Bacterial fumarate hydratase is the enzyme that interconverts fumarate and malate. The site considered here combines one face of a helix with neighbouring loops, offering a mix of hydrophobic, polar and charged groups.

The target sequence is: MTPPSLPFSHRSRLRNCRIPSRTNTMTELLTELIRRTTSTLPDDIEQALRTAASQETPGSQAALFLHAILENIAMARAQSIPLCQDTGTLTFFWKVPRKTDLQSLEDASKAAVTIATQKGWLRQNTIETLSGKSIPTNVCAGAPVNHFEQHAGDDLEVWLIQKGGGSENMSVQFSLPDSELGAGRDLAGVRTCLLHAAWKAQGFGCAPGILGVCIGADRGEGFLRAKQQLLRPLTDVNPEPELAALEARCLNEINQLNIGPMGMGGKTTLLGVKIGAAPRLPASYFVTIAYMCWVCRRRGLRLSKATPTWLG

The starting binder, a helical miniprotein of 69 residues, is: MTPEERFKRMIIMFLQNLNSFGQDGEYSKEELKRELNKLQKLAKKFPGDSSEIQELLEVVADAFDRFFR

Here is the predicted structure of the unmutated complex.
Amino acid sequence: MTPPSLPFSHRSRLRNCRIPSRTNTMTELLTELIRRTTSTLPDDIEQALRTAASQETPGSQAALFLHAILENIAMARAQSIPLCQDTGTLTFFWKVPRKTDLQSLEDASKAAVTIATQKGWLRQNTIETLSGKSIPTNVCAGAPVNHFEQHAGDDLEVWLIQKGGGSENMSVQFSLPDSELGAGRDLAGVRTCLLHAAWKAQGFGCAPGILGVCIGADRGEGFLRAKQQLLRPLTDVNPEPELAALEARCLNEINQLNIGPMGMGGKTTLLGVKIGAAPRLPASYFVTIAYMCWVCRRRGLRLSKATPTWLG
Amino acid sequence: MTPEERFKRMIIMFLQNLNSFGQDGEYSKEELKRELNKLQKLAKKFPGDSSEIQELLEVVADAFDRFFR
């Protein structure tokens, strides 16, 4: 029998006592979310790349490239190193219970970005626009980006997307009708916009890519909703039958353009097309396209009574 | 990570940099050309039977030319 220990020692029966488990702080959870998002590719994206590699002509440049990036994906995962040197703009999409302290979540996101930058999971990738100066921590007003939606449930959910400049620069918005494209205010016109955008992008968005699309909304909401379409699993089925058909048709037709990985030719230009629709003014018909490269960095976290579940 | 795997990663990251930073971006054409030249010099340190590395370097050089021309 050992004598009682001095302060801060606890000798309760470990086997049969209720011992409090250590709960990770939100900062710790978001730091791990960033590590996972930066260094590991979602399983649905990785599987789509494996399928694309198997479908390319053996010995082709497209097959060679796809095999090389699959090796890089495995190495990045094993070593917790970035999948891409452009670690991108970090955007957090939150779904929060009632009475959630939003400022504490924003503060935790800033602390997590600071830590991830120090660890080398994020490069110094934030520029103050008016001065042109680099921001060493990647943290300032407006960085990282946080969007909050309240819901009726008790779970806290957050999705992180890291979107680089190359794919951002290939994102576009059309106003229909567009007489130069011959695109009317209908789903055929939407298809024309998507084909045009993919053709115009060539390999510059780092094909193979994913198109997130919003039909309708206003200009700003259209881009936000288009980006949110990129959070959908590649393997899902759009609940709107007309949009499901359009997604499948556009994916098939765009992959017949022979743009291929990085624009080198080949059978796979896109891994997915994800289309949503939103209410609009009668006078406006926007088609907004968020282009995403094969480095599709999106992962989530759900907290149920302080218990984390990793999503994505 | 083997030296060959590390070098293939450098090639992939160069292609990513070309698309992300070269287009109206952080790096000039001259800076990216210098990085391409460094990759080509480093490739000479690998055995001649490493044809995958040489083929990837050709892809990189072609991508550089397409991006700036």
């Amino acid at each position: 029998m050992t004598p009682p220990s001095l302060p801060f020692s606890h000798r309760s029966r470990l086997r049969n006592c209720r011992i409090p488990s250590r709960t990770n702080t939100m900062t710790e959870l978001l730091t791990e979310l960033i590590r996972r998002t930066t260094s590991t590719l979602p399983d649905d994206i990785e599987q789509a790349l494996r399928t694309a590699a198997s479908q390319e002509t053996p010995g082709s440049q497209a097959a060679l490239f796809l095999h090389a990036i699959l090796e890089n994906i495995a190495m990045a995962r094993a070593q917790s190193i970035p999948l891409c040197q452009d670690t991108g703009t970090l955007t957090f999409f939150w779904k929060v219970p009632r009475k959630t302290d939003l400022q504490s979540l924003e503060d935790a996101s800033k602390a997590a970005v600071t830590i991830a930058t120090q660890k080398g999971w994020l490069r110094q990738n934030t520029i103050e626009t008016l001065s042109g100066k680099s921001i060493p921590t990647n943290v300032c007003a407006g960085a990282p980006v946080n969007h909050f939606e309240q819901h009726a449930g008790d779970d806290l959910e957050v999705w992180l997307i890291q979107k680089g400049g190359g794919s951002e620069n290939m994102s576009v918005q059309f106003s229909l009708p567009d007489s130069e494209l011959g695109a009317g205010r209908d789903l055929a016109g939407v298809r024309t916009c998507l084909l045009h955008a993919a053709w115009k992008a060539q390999g510059f968005g780092c094909a193979p890519g994913i198109l997130g699309v919003c039909i309708g909304a206003d200009r700003g909401e259209g881009f936000l909703r288009a980006k949110q379409q990129l959070l959908r699993p590649l393997t899902d089925v759009n609940p709107e039958p007309e949009l499901a058909a359009l997604e499948a048709r556009c994916l098939n037709e765009i992959n017949q353009l022979n743009i291929g990985p990085m624009g080198m030719g080949g059978k796979t230009t896109l891994l997915g097309v994800k289309i949503g629709a939103a209410p609009r003014l009668p006078a406006s018909y926007f088609v907004t396209i968020a282009y995403m490269c094969w480095v599709c960095r999106r992962r989530g976290l759900r907290l149920s009574k302080a218990t984390p579940t990793w999503l994505g | 990570m083997t030296p060959e795997e590390r070098f293939k990663r450098m090639i992939i990251m160069f292609l990513q940099n070309l698309n992300s930073f070269g287009q109206d971006g952080e790096y000039s054409k001259e800076e990216l050309k210098r990085e391409l030249n460094k990759l080509q010099k480093l490739a000479k340190k690998f055995p001649g039977d490493s044809s995958e590395i040489q083929e990837l370097l050709e892809v990189v050089a072609d991508a550089f030319d397409r991006f700036f021309r």

All structures and effects described here come from computation, not experiment. Each step makes substitutions in the parent sequence, meaning the best binder so far, which is replaced only when a variant improves on it.

What happens with R9K, L15F and F67L together? The binder's Arg9 hydrogen-bonds to the target's Asn72 and Pro82 backbone and lies against Met75 and Ile81, while Leu15 and Phe67 rest on the target's Phe65 and Phe204, respectively. The result is a large predicted loss. No reliable binding mode emerges, so the cause cannot be traced to any one substitution.

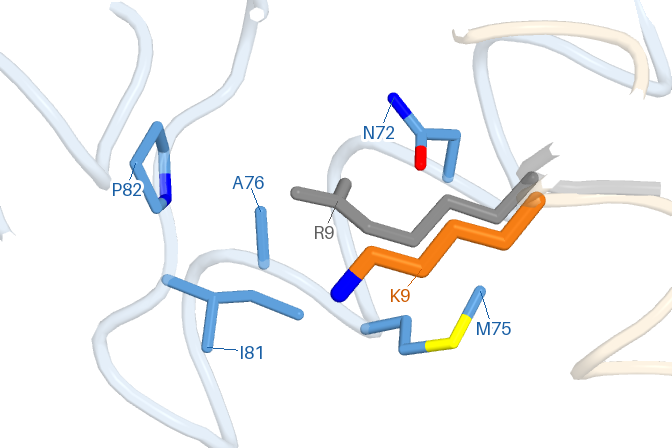
R9K, overlaid on the parent's pose near target Asn72, Met75 and Pro82, with the old side chain gray, the new one orange and target residues blue. Only one of the repeated predictions is pictured each time, with dashes for its possible hydrogen bonds; the text follows the consensus of the predictions, so the two can differ.

What does R9W do alone, replacing the arginine that bonds to the target's Asn72 and Pro82? Computed binding hardly moves. Tryptophan keeps only the Met75 contact, where its broad ring may make up for the missing hydrogen bonds.

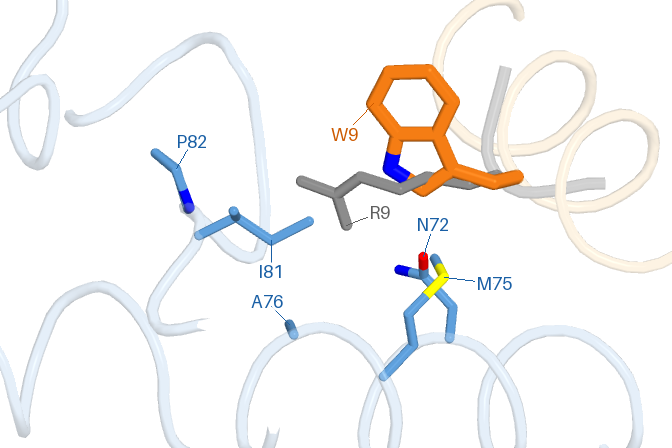
R9W beside target Asn72, Met75, Ile81 and Pro82.

How do K8E, R9I and F21Y fare? Besides Arg9, this step replaces Lys8, which forms a salt bridge with the target's Glu71, and Phe21, which leans on the target's Asp86 and Arg123. The variant is expected to be a weaker binder. The pose shifts, with Glu8 bonding to target His67, Ile9 touching Glu71, Asn72 and Met75, and Tyr21 bonding to Arg123. Losing the salt bridge may contribute, especially as the binder's Glu5 now sits near the like-charged Glu71.

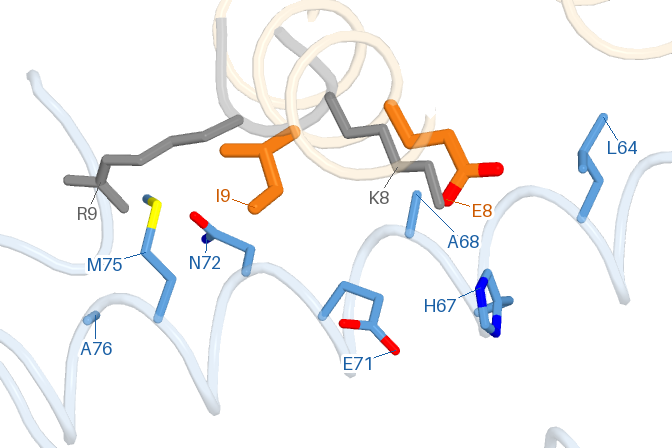
R9I and K8E with target His67, Glu71, Asn72 and Met75.

What about F21L, E52K and L56Y? Phe21 covers the target's Asp86 and Arg123, Glu52 touches its Leu64 close to Glu71, and Leu56 sits on its Leu64 and Ala68. Computed binding goes down. Leu21 and Lys52 find no lasting partner, and Tyr56 keeps only Ala68. The thinner packing plausibly outweighs any relief from removing an acid near Glu71.

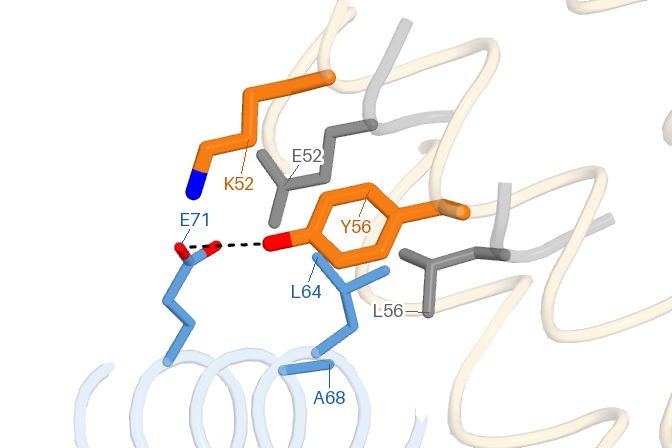
L56Y and E52K with target Leu64, Ala68 and Glu71.

Do N17D and E26I make a difference? Asn17 hydrogen-bonds to the target's Gln85, and Glu26 forms a salt bridge with its Arg123. The prediction is essentially unchanged. Both bonds disappear, although Asp17 still touches Gln85, which suggests that neither is essential.

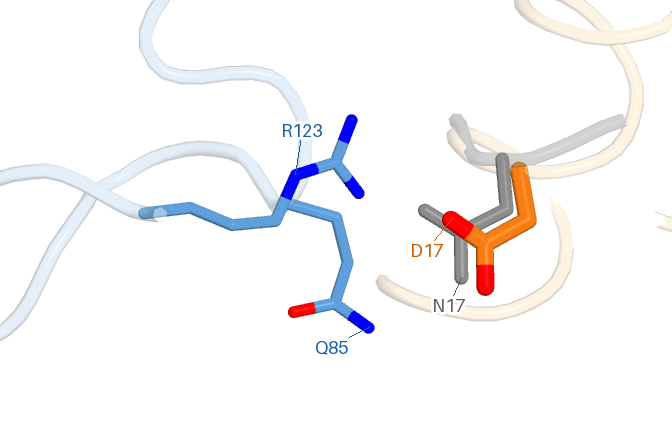
N17D near target Gln85 and Arg123.

What comes of pairing E5R with F21Y? Glu5 only grazes the target's Met75, while Phe21 lies on its Asp86 and Arg123. Predicted binding stays level. Arg5 merely brushes Glu71 and Met75, and Tyr21 keeps the ring's contacts while adding a hydrogen bond to Arg123. That bond may be worth little more than the bonds to water it replaces.

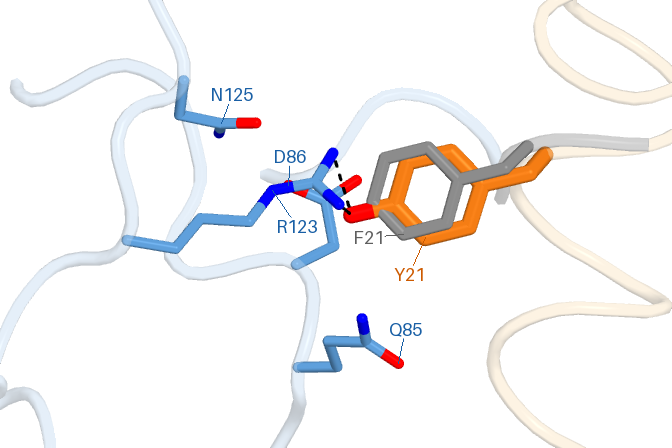
F21Y with target Asp86 and Arg123.

How does the binder respond to R9E, I12F and E26R? Arg9 bonds to the target's Asn72 and Pro82, Ile12 nestles against its Ala68, Ile69 and Asn72, and Glu26 pairs with its Arg123. Computed binding falls sharply, and the model cannot place the binder with confidence. Crowding by the larger Phe12 and the two charge reversals are all possible causes.

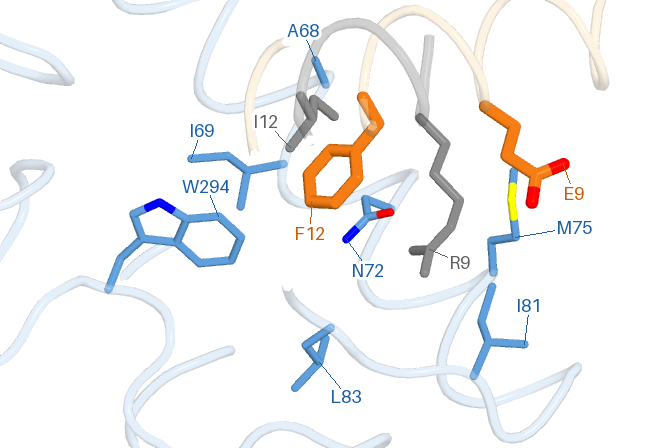
I12F and R9E with target Ala68, Ile69, Asn72 and Met75.

Where do R66D and F67T lead? Arg66 skims the target's Met262, Gly263 and Met264, and Phe67 rests on its Phe204. No real change in binding is predicted. Asp66 loses touch with the target, Thr67 only just reaches Phe204, and the bond from Asn17 to target Gln85 lapses. This end of the binder seems to contribute little.

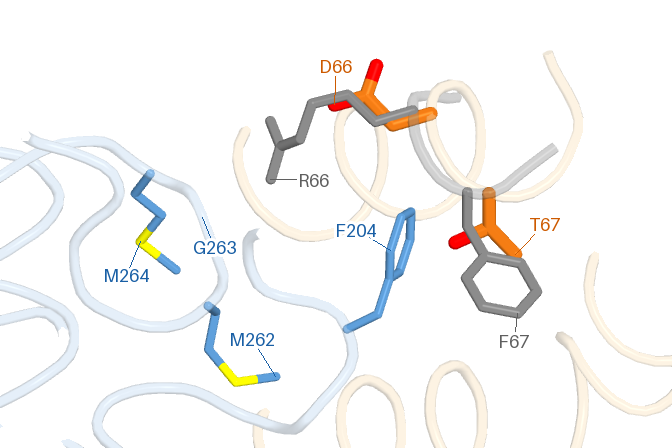
R66D and F67T near target Phe204, Met262 and Met264.

What is the effect of E5D, K8S and F67L? Glu5 is at the edge of the target's Met75, Lys8 pairs with its Glu71, and Phe67 meets its Phe204. This is a predicted loss. Leu67 retains its contact, but Ser8 makes none, and Asp5 lies on Met75 close to Glu71. As with K8E, the likely problem is that Glu71 loses a positive partner and acquires a negative neighbour.

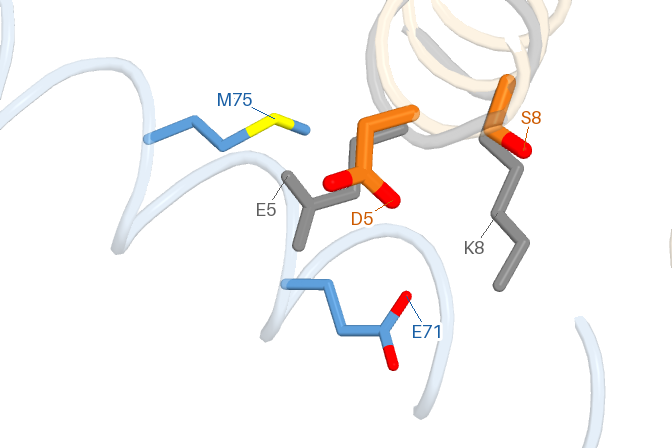
E5D and K8S with target Glu71 and Met75.

Does E5T alone matter, given how lightly Glu5 touches the target's Met75? Computed binding holds steady. Thr5 hydrogen-bonds to target Glu71, but a bond at the rim of the interface apparently adds little.

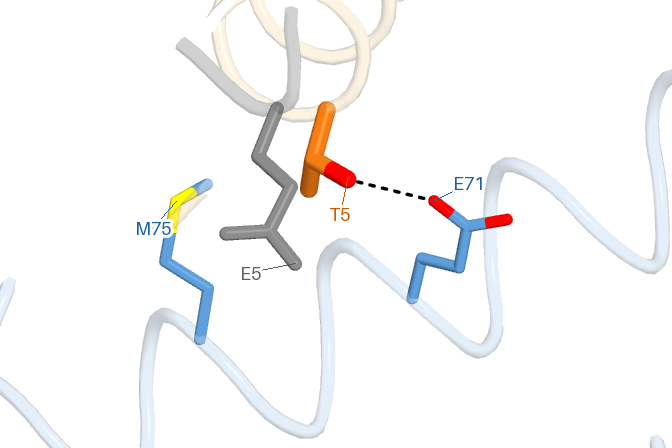
E5T with target Glu71 and Met75.

What if R9W is combined with L15Q? Arg9 bonds to the target's Asn72 and Pro82, and Leu15 lies against its Phe65. The variant is expected to be a much weaker binder, with no dependable pose. Since R9W alone was neutral, the trouble seems to come from adding Gln15 in this background, perhaps because two sets of contacts are disturbed at once.

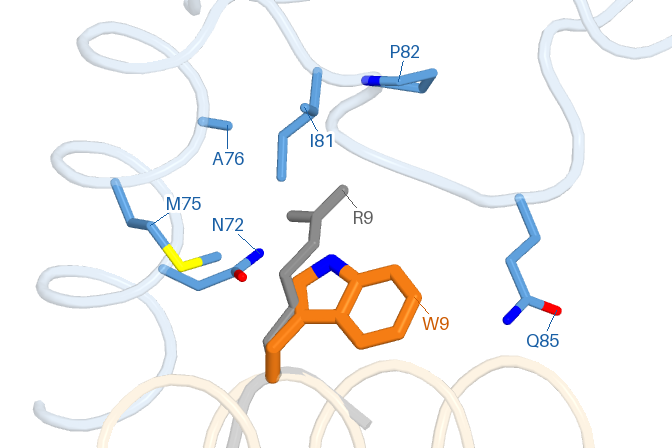
R9W near target Asn72, Met75 and Gln85.

What does E55Q change, where Glu55 makes only glancing contact with the target's Leu64? Predicted binding is about the same. The uncharged Gln55 settles against Leu64, but the added packing is probably too modest to count.

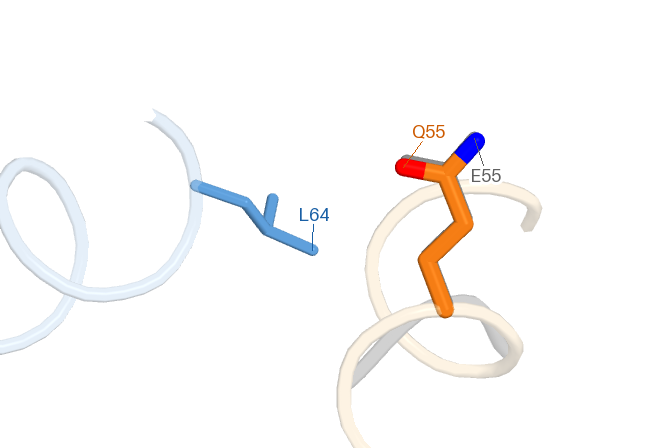
E55Q beside target Leu64.

How do L15Q and Q16M work together? Leu15 touches the target's Phe65, and Gln16 its Cys84. Computed binding goes up, and this variant becomes the parent sequence. Gln15 keeps Phe65 and also reaches Met262 and Met264, while Met16 extends from Cys84 to Cys206, Met262 and Trp294. A flexible, nonpolar methionine suits this pocket of sulfur-containing and aromatic groups. Given the earlier loss involving L15Q, Met16 is the likelier driver, though it is never tested alone.

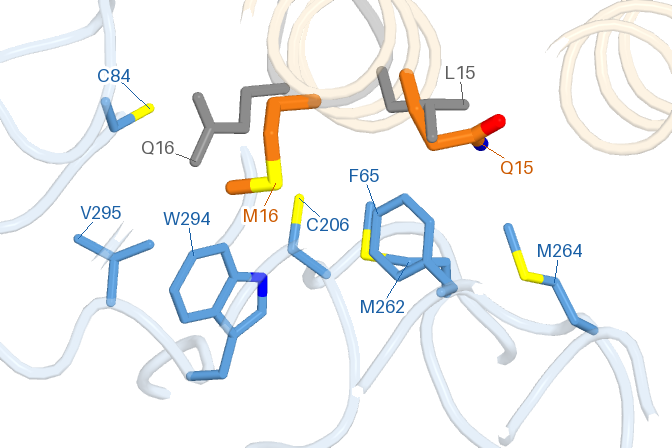
Q16M and L15Q with target Phe65, Cys84, Cys206, Met262, Met264 and Trp294.

What does E5Q do in this parent, where Glu5 now rests on the target's Met75? It brings a predicted gain and is carried forward. Gln5 makes the same contact, so the contacts do not explain the result. Removing negative charge near target Glu71 may help, but that cannot be the whole story, since arginine and threonine gave no gain in the earlier parent.

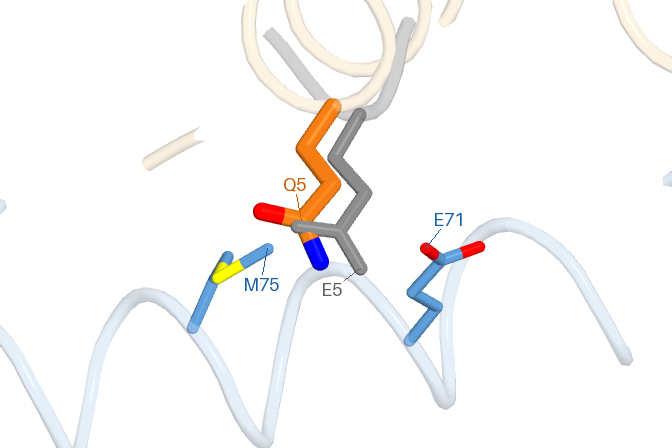
E5Q with target Glu71 and Met75.

What follows from R9W, I12V and V59Q? Arg9 bonds to the target's Asn72 and Pro82, Ile12 contacts its Ala68, Ile69 and Asn72, and Val59 sits against its Gln61 and Met264. The predicted loss is large, and no convincing complex forms. Trp9 again accompanies Gln15, which may be a poor pairing, but the other two substitutions could also be responsible.

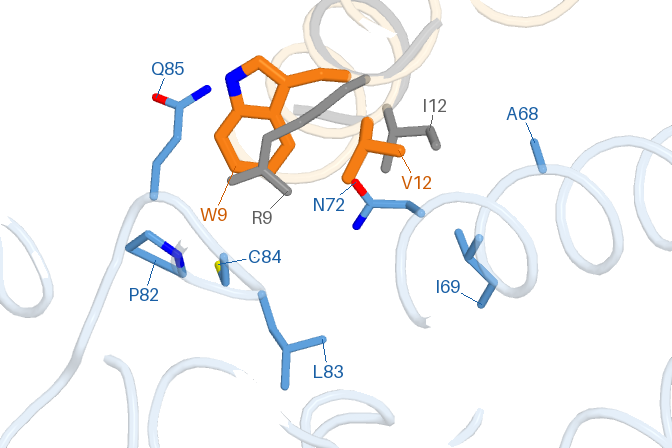
R9W and I12V, overlaid on the parent's pose near target Ala68, Ile69, Asn72 and Pro82.

And how does I12V fare alongside M10R and D24G? Ile12 lies on the target's Ala68, Ile69 and Asn72, Met10 has no stable partner, and Asp24 just brushes the target's Asn169. This variant is expected to be a stronger binder and becomes the parent sequence. Val12 now contacts target Phe65 and Ala68, while neither Arg10 nor Gly24 engages the target. The smaller valine may let the helix seat differently, or glycine may relax its loop, but the credit cannot be divided.

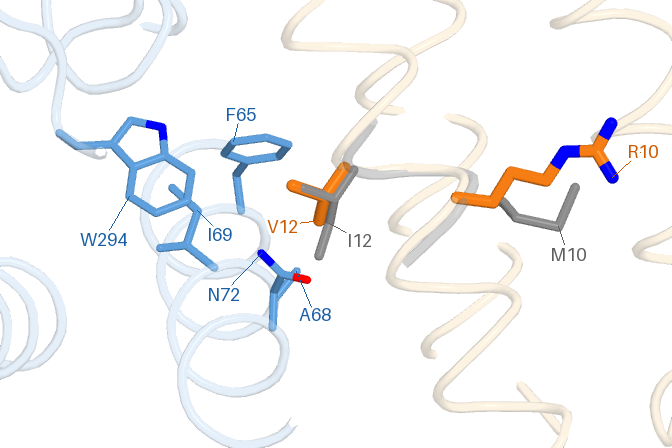
I12V and M10R with target Phe65, Ala68, Ile69 and Asn72.

That variant is the best overall. It carries E5Q, M10R, I12V, L15Q, Q16M and D24G, has a confidently modelled interface, and is expected to be a much stronger binder than the starting design.

Its sequence is: MTPEQRFKRRIVMFQMNLNSFGQGGEYSKEELKRELNKLQKLAKKFPGDSSEIQELLEVVADAFDRFFR

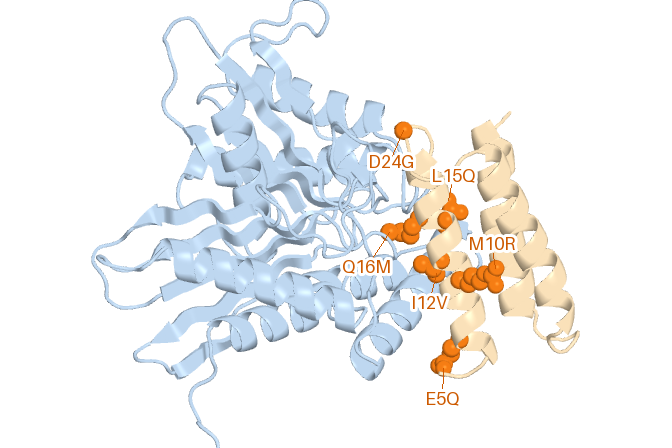
The final complex, with the target pale blue, the binder pale orange and the substituted side chains as orange spheres.

For this target, the predictions favor an interface carried mainly by the binder's first helix. They favor methionine at position 16, reaching the target's Cys84, Cys206, Met262 and Trp294, with Gln15 beside it and a compact hydrophobic residue at 12 against the target's Phe65 and Ala68. Near the target's Glu71, they favor a positive Lys8 and a neutral Gln5. Arg9 is the safest choice facing the target's Asn72 and Pro82: tryptophan is tolerated alone, but every combination that replaces the arginine is a predicted loss.

On the binder's third helix, the predictions favor keeping the aliphatic Leu56 and Val59, although each is changed only alongside other residues. Positions 17, 26, 55, 66 and 67 appear more forgiving. The changes to avoid, judging from combined substitutions, are giving up the Lys8 salt bridge while an acid sits near Glu71, putting bulky rings at 12, 15 or 56, and disturbing Arg9 together with its neighbours on the helix.